# A nanobody against a staphylococcal glutaredoxin

A cysteine, the first in a CXXC motif, stood at one edge of the site on this glutaredoxin from Staphylococcaceae. The rest of the site spread over loops and helices rich in methionine.

The target sequence: MKLIVLKKSNCMPCSMVERFLQGKLDGINHEILSVEESEGMEVAGMYGVMQVPVLIALDDNGVIIEKVGGYNPEAIDGILSKFGVDNG

The starting nanobody: EVQLLESGGGEVQPGGSLRLSCAASGSSLSSYDMSWYRQAPGKQREWVSTIKPSGAIVYAESVKGRFTISRDNAKNTLYLQMSSLRAEDTAVYYCARLDDSSDHHYGYFFYWGQGTLVTVKP

Structure prediction before any mutation:
Amino acid sequence: MKLIVLKKSNCMPCSMVERFLQGKLDGINHEILSVEESEGMEVAGMYGVMQVPVLIALDDNGVIIEKVGGYNPEAIDGILSKFGVDNG
Amino acid sequence: EVQLLESGGGEVQPGGSLRLSCAASGSSLSSYDMSWYRQAPGKQREWVSTIKPSGAIVYAESVKGRFTISRDNAKNTLYLQMSSLRAEDTAVYYCARLDDSSDHHYGYFFYWGQGTLVTVKP
């Protein structure tokens, strides 16, 4: 499983998501990509992304398990729980 | 309301040229990151090029030197000039806009056009 986080610069909700994620991604296979860079632009097209920030959980074949759009702490914790993250 | 309408697709011989257009309605495209994407049959959609409000331009490596993105702000239209076309350029080409949103809960929105088909004959 892999978690992709898409963001952009000068984006307050993106900064809020990144701050919320501090310390929560340890042990999680993840990438943080900007849609202002080629890799992030590619991923946005690949998954038909409708907004940033967005978290996308992918299985080993690159198929979407779940997406969370915007700054939403409850939904973000929900997607992180699929990776077995222990907050305790 | 934002609508993005692509046109200019068609059939072309290898080595040929086409110019794609994306007419934007609602608001000026000059204020946003504007992009072209493409999706070949059976493949994932891939990024082709972006032009930023500043005028800065970036290209995917596979199209550098062959494709040129541009815009005409008076016509509110985005262009993709394609030359030296190859069979691997066959795809549906999509225009996309990354919008600014005042909704702090959702961030920034992508808007996608309907696509225009480019076929490069073998």

All structures and binding outcomes here were predicted by a model, and none came from an assay. Nanobody numbering is sequential, not by an antibody scheme, and residues belong to the binder unless assigned to the target.

At the start, framework residues Y37 and W47 lay against the target helix carrying M41, while CDR3 ran along the target loop from V49 to V52. Each step mutated the parent sequence, meaning the best design so far, and only improvements were carried forward.

## CDR3 and the target's loops

Step 1 combined G107I and F110L, and the predicted outcome was a loss of affinity. G107 had skimmed the target's P13, V52 and P53, while F110 had rested against the target's V35, A44, V49 and M50. The mutant could not be placed reliably, so crowding at 107 and loss of the ring at 110 remained only possible causes.

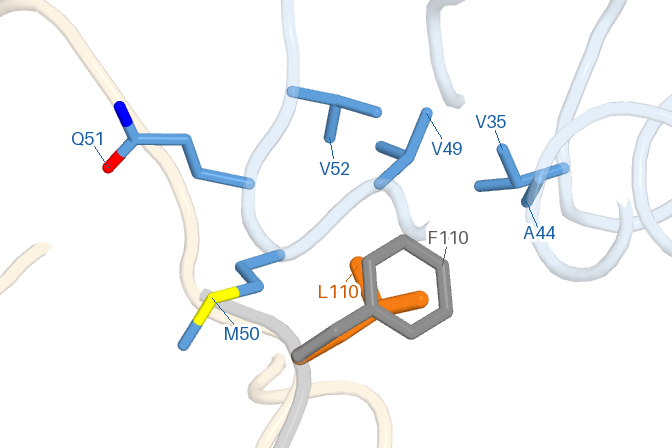
F110L, with the old side chain in gray, the new one in orange and target residues including V35, A44, V49 and M50 in blue. These views use one predicted model apiece and draw its polar contacts as dashes; the text counts only contacts that most of the models share.

Step 2 paired Y108M with F110W, which hurt predicted binding. Y108 had lain against the target's K8 and C11 and hydrogen-bonded to its N10 backbone. Methionine lacks tyrosine's ring and hydroxyl, and tryptophan may have been too large at 110, but no dependable pose emerged to test either idea.

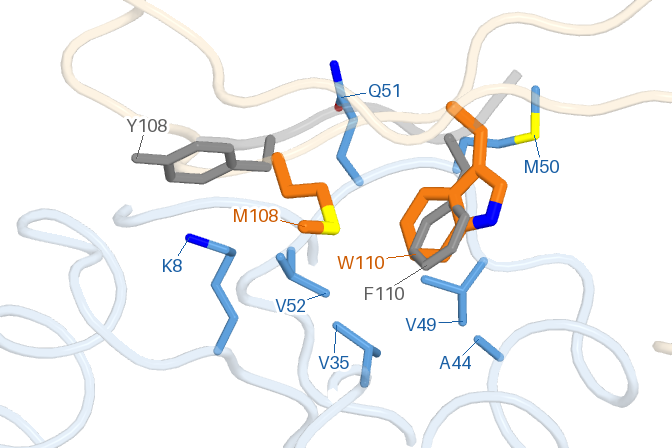
F110W and Y108M near the target's K8, V35, M50 and V52.

The H104P and Y106I mutant of step 3 was expected to bind far more avidly, and it became the parent sequence. Both new residues only grazed the target, around its P13, and position 106 lost a backbone hydrogen bond to the target's Q51. Their neighbors gained, however: H105 met the target's Y71, and G107 formed a backbone hydrogen bond with the target's V52. Proline and isoleucine both restrict the backbone, so together they may have reshaped the loop.

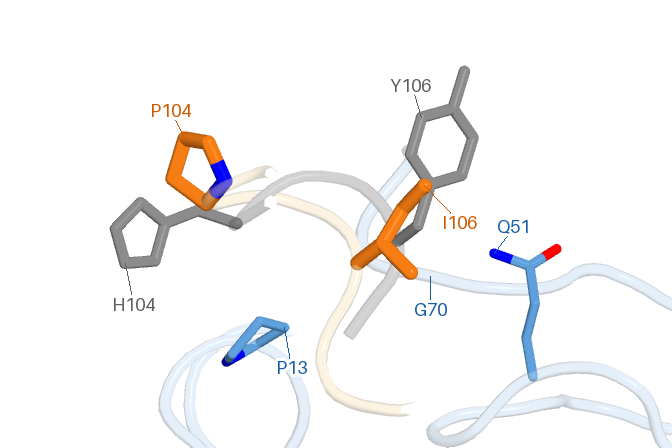
Y106I and H104P with the target's P13, Q51 and G70.

## Around the target's K8 and C11

Step 4 introduced T50H and Y108T, and the model's estimate was weaker binding. H50 still touched the target's M41. T108 kept the backbone pairing with the target's V52 but no longer reached its N10 or C11. D33 gained a salt bridge to the target's K8 while approaching its like-charged E36, and although I106 gained a hydrogen bond, K52 and G107 lost theirs. The new salt bridge apparently could not offset these costs.

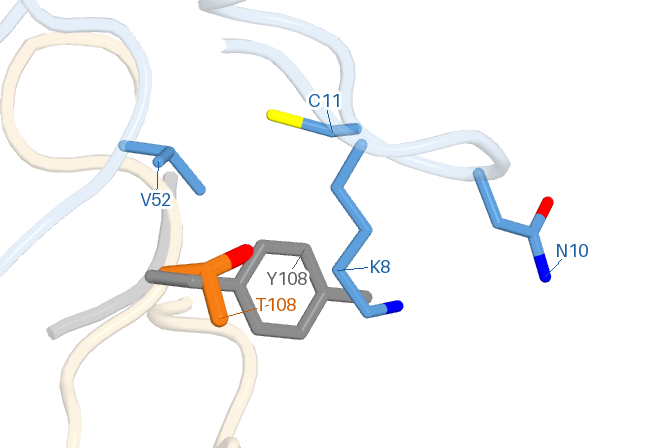
Y108T beside the target's K8, N10, C11 and V52.

With L98W and Y108R in step 5, the modelled grip loosened sharply. Both original residues had leaned on the target's K8. Extra bulk and a positive charge beside that lysine were plausible liabilities, though the complex was too uncertain to show this.

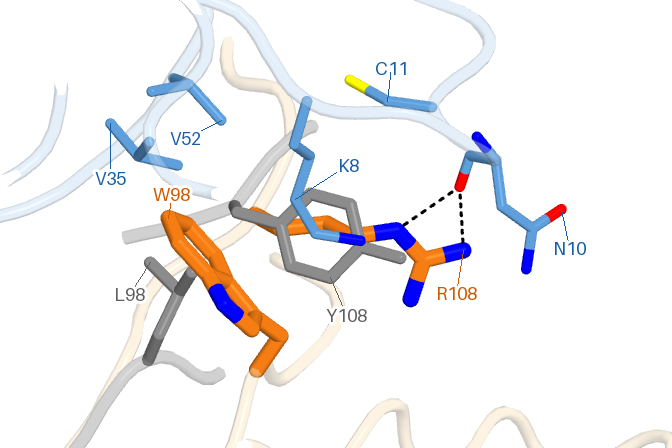
Y108R and L98W near the target's K8, N10, C11 and V35.

## Around the target's M50 and M41

The F110Y variant of step 6 was predicted to bind much more tightly and became the parent sequence. Tyrosine kept phenylalanine's contacts with the target's A44, V49 and M50, including the backbone pairing with that methionine. This step isolated the added hydroxyl, but the unchanged contacts did not explain its benefit.

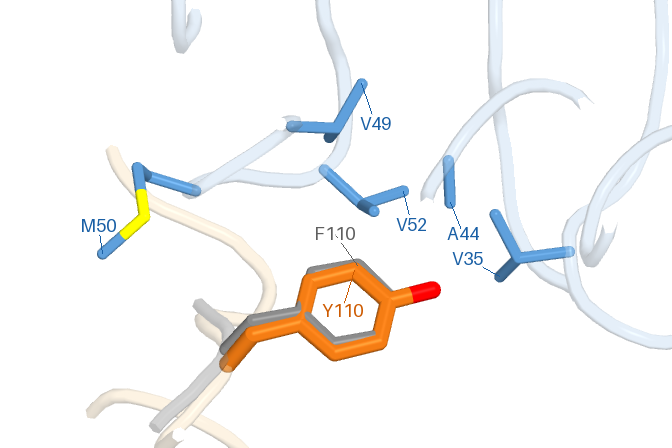
F110Y among the target's V35, A44, V49, M50 and V52.

For V58Y in step 7, the prediction was reduced affinity. Valine had sat against the target's M41, which tyrosine scarcely reached, and the hydrogen bonds from K52 and G107 to the target disappeared. The larger ring may have shifted the whole binder.

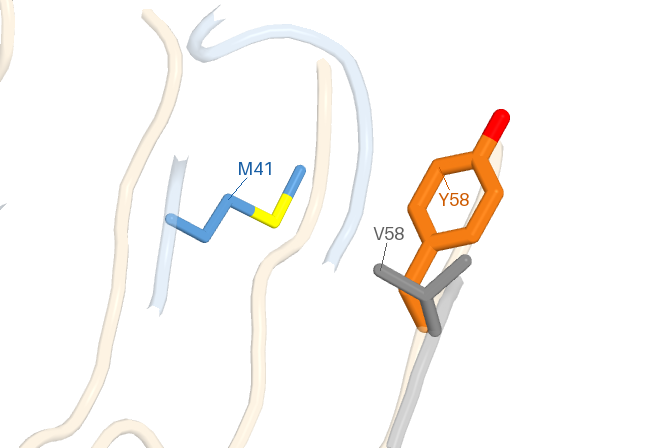
V58Y next to the target's M41.

Step 8 brought H105G and Y110M, which badly hurt computed binding. G105 retained the backbone hydrogen bond with the target's Y71. M110 held on to the target's M50 but lost its A44 and V49, and I106 and W112 also lost packing. A flexible chain probably replaced the ring poorly, although glycine could also have slackened the loop.

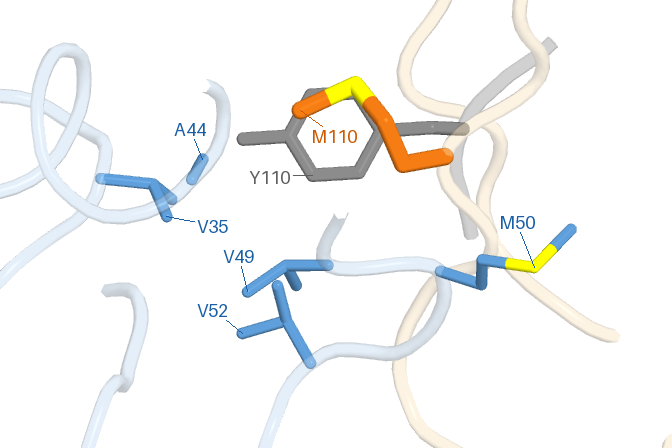
Y110M among the target's V35, A44, V49 and M50.

The A56S and Y110F mutant of step 9 was expected to bind far less avidly. Position 56 made no lasting contact in either form, and F110 actually added contacts with the target's V35 and V52. Packing therefore did not explain the loss, but step 6 pointed to the missing hydroxyl.

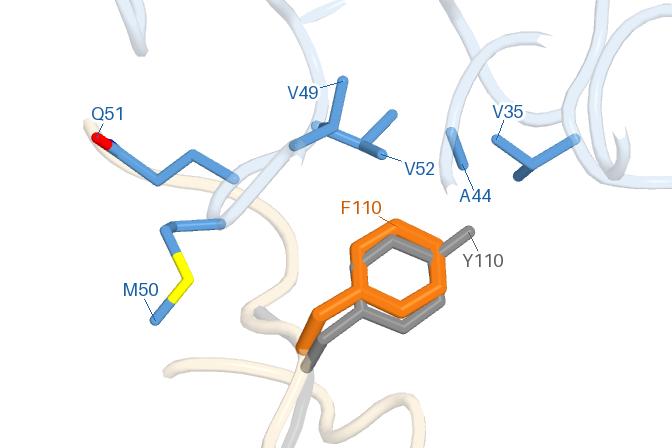
Y110F with the target's V35, A44, V49, M50 and V52.

## The target's Q51, V52 and E36

In step 10, G107F and F109V were estimated to weaken binding greatly. G107 had paired with the backbone of the target's V52, while F109 had brushed its M50 and Q51. Such a close backbone approach may have left no room for a ring at 107, but without a trustworthy pose neither mutation could be singled out.

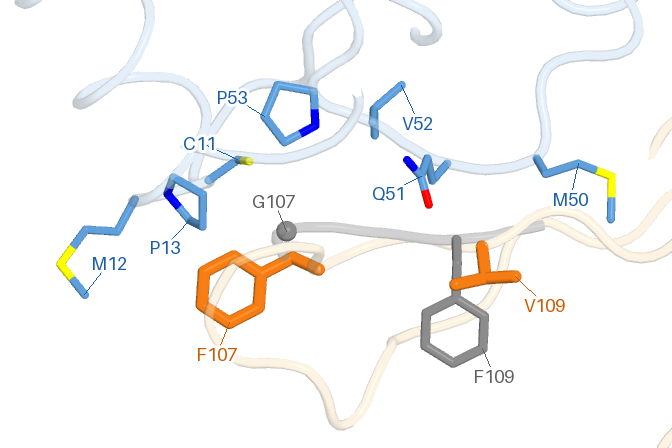
G107F and F109V near the target's P13, M50, Q51 and V52.

With K52R in step 11, the predicted grip loosened. Arginine preserved lysine's hydrogen bond to the backbone of the target's E36 and added packing there, yet V58 slipped off the target's M41 and I106 off its Q51. Accommodating the broader guanidinium group may have cost fit elsewhere.

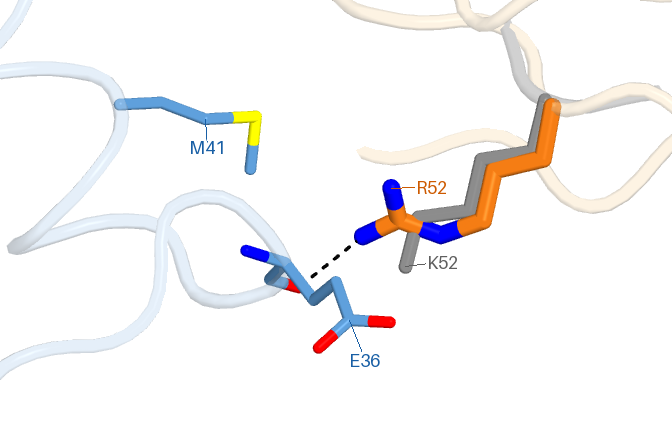
K52R beside the target's E36 and M41.

The Y32N and I106V variant of step 12 was computed to bind more tightly and became the parent sequence. Position 32 had no persistent contact before or after, and valine lay against the target's Q51 as isoleucine had. Both Y108 and Y110 gained packing against the target's V52. The smaller side chain at 106 may have let the loop settle closer, though an indirect effect of Y32N remained possible.

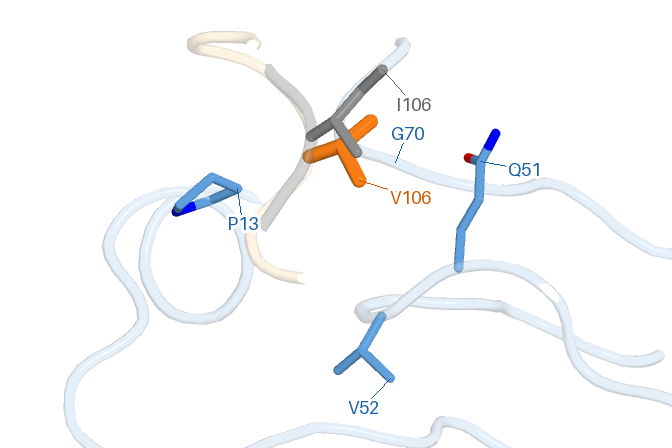
I106V with the target's P13, Q51, V52 and G70.

Step 13 combined K52T and V106I, and the predicted outcome was a large loss of affinity. The short threonine gave up the hydrogen bond to the target's E36. I106 made only glancing contacts, while G107, Y108 and Y110 each lost an interaction with the target's V52. Either mutation could have contributed.

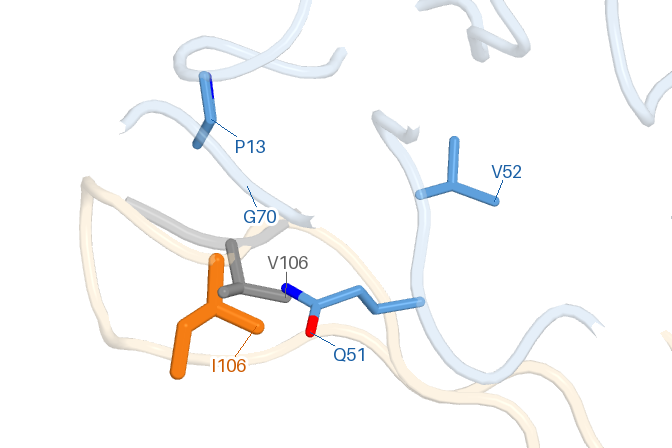
V106I with the target's P13, Q51, V52 and G70.

## The CDR3 stretch facing the target's P13 and Y71

Step 14 made H105L, which hurt modelled binding. Leucine kept the backbone pairing with the target's Y71, but its side chain left that ring for the target's M16. G107 lost its hydrogen bond to the target's V52, and Y108 its packing there. Histidine's flat ring may have helped hold the loop in register.

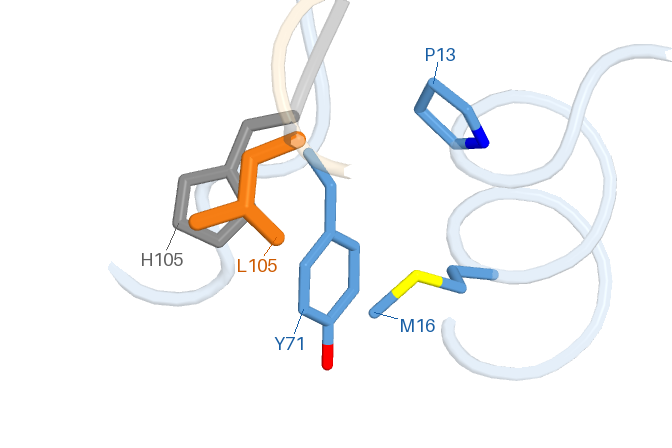
H105L near the target's P13, M16 and Y71.

The G107Y and Y108I mutant of step 15 was expected to bind far less avidly. Y107 reached the target's P13 and G70 but gave up the backbone bond to its V52, and I108 lost the target's N10 and C11. The new packing seemed a poor exchange for what glycine and tyrosine had provided.

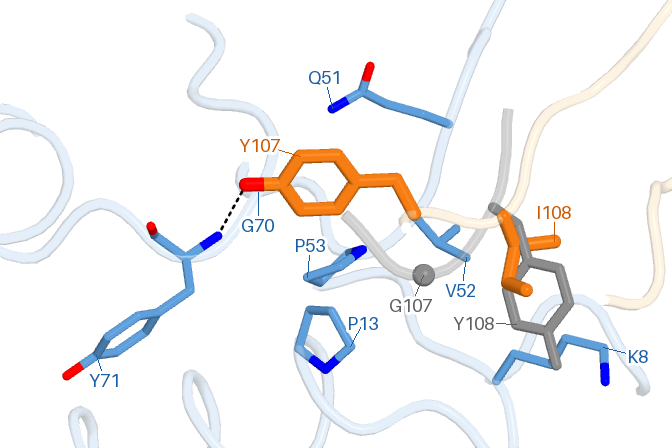
Y108I and G107Y with the target's K8, P13, V52 and G70.

In step 16, P104N was estimated to leave binding about unchanged, and the parent sequence kept proline. Either residue only brushed the target's P13 and M16, suggesting that proline's rigidity was not essential in this background.

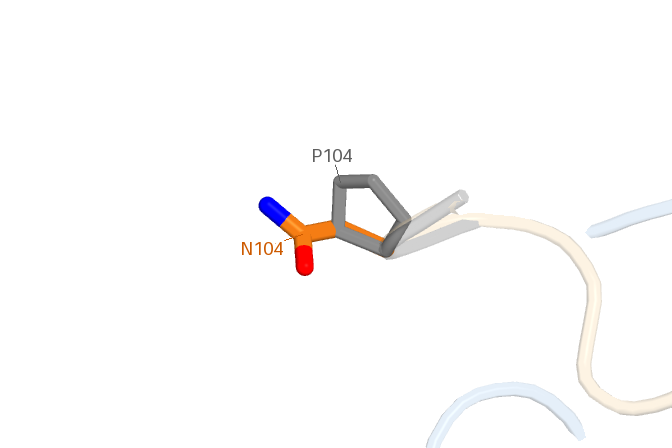
P104N, with no target residue close enough to be drawn.

## The side chains flanking the target's V52

With V106Y and Y110F in step 17, the computed grip loosened greatly. Y106 traded packing against the target's Q51 for a backbone hydrogen bond, while H105 and Y108 lost some packing and G107 lost its hydrogen bond. F110 kept tyrosine's contacts. A disturbed loop and the missing hydroxyl may both have mattered.

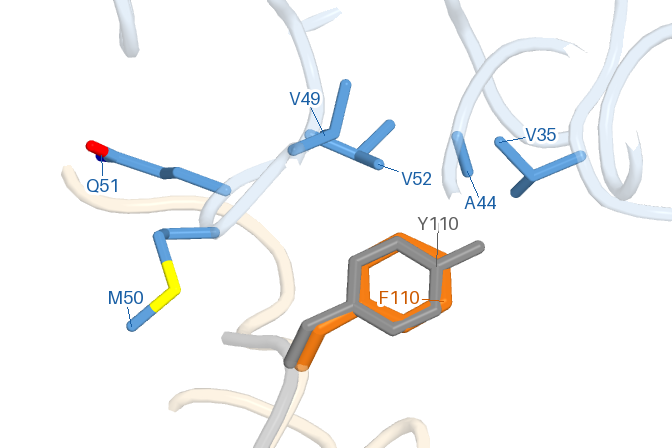
Y110F beside the target's V35, A44, V49, M50 and V52.

The D33E and Y108W variant of step 18 was predicted to bind less tightly. Position 33 moved its faint contact from the target's K8 to its V35 and M41. Tryptophan kept the target's K8 and V52 but lost its N10 and C11, as threonine and isoleucine had. An aromatic ring alone thus seemed insufficient at 108, although D33E was not tested separately.

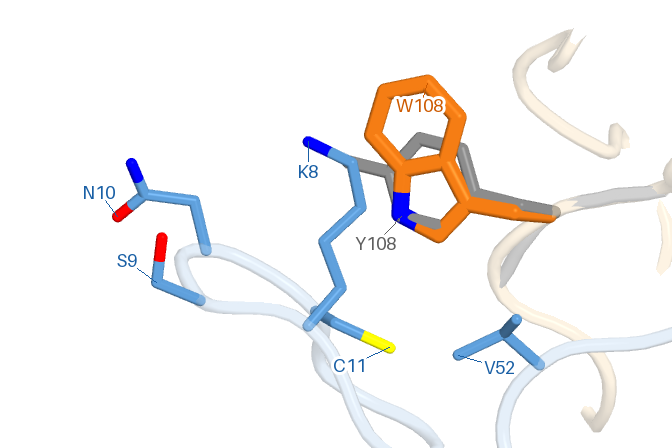
Y108W near the target's K8, N10, C11 and V52.

## The whole interface

The best design came from step 12. It carried Y32N, H104P, Y106V and F110Y relative to the start and was predicted to bind far better.

The final sequence: EVQLLESGGGEVQPGGSLRLSCAASGSSLSSNDMSWYRQAPGKQREWVSTIKPSGAIVYAESVKGRFTISRDNAKNTLYLQMSSLRAEDTAVYYCARLDDSSDPHVGYFYYWGQGTLVTVKP

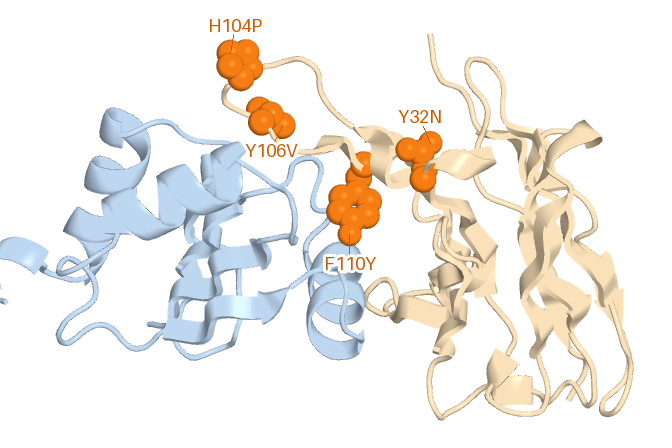
The final complex, with the target in pale blue, the binder in pale orange and the side chains that differ from the start as orange spheres.

The predictions favored a CDR3 whose backbone paired with the target's M50, V52 and Y71. The clearest preference was for tyrosine at 110, against the hydrophobic patch around the target's A44 and V49. Single mutations also supported histidine over leucine at 105, lysine over arginine at 52, and valine over tyrosine at 58. Paired mutations suggested, less firmly, a compact valine at 106, glycine at 107, and tyrosine at 108 to reach the target's N10 and C11. Position 104 tolerated proline or asparagine. Framework residues Y37, Q44, R45, W47 and W112 supplied much of the remaining interface but were never varied.

The predictions argued against bulk at 107, replacing either CDR3 tyrosine, and buying a new local contact at the expense of the loop's fit against the target's V52.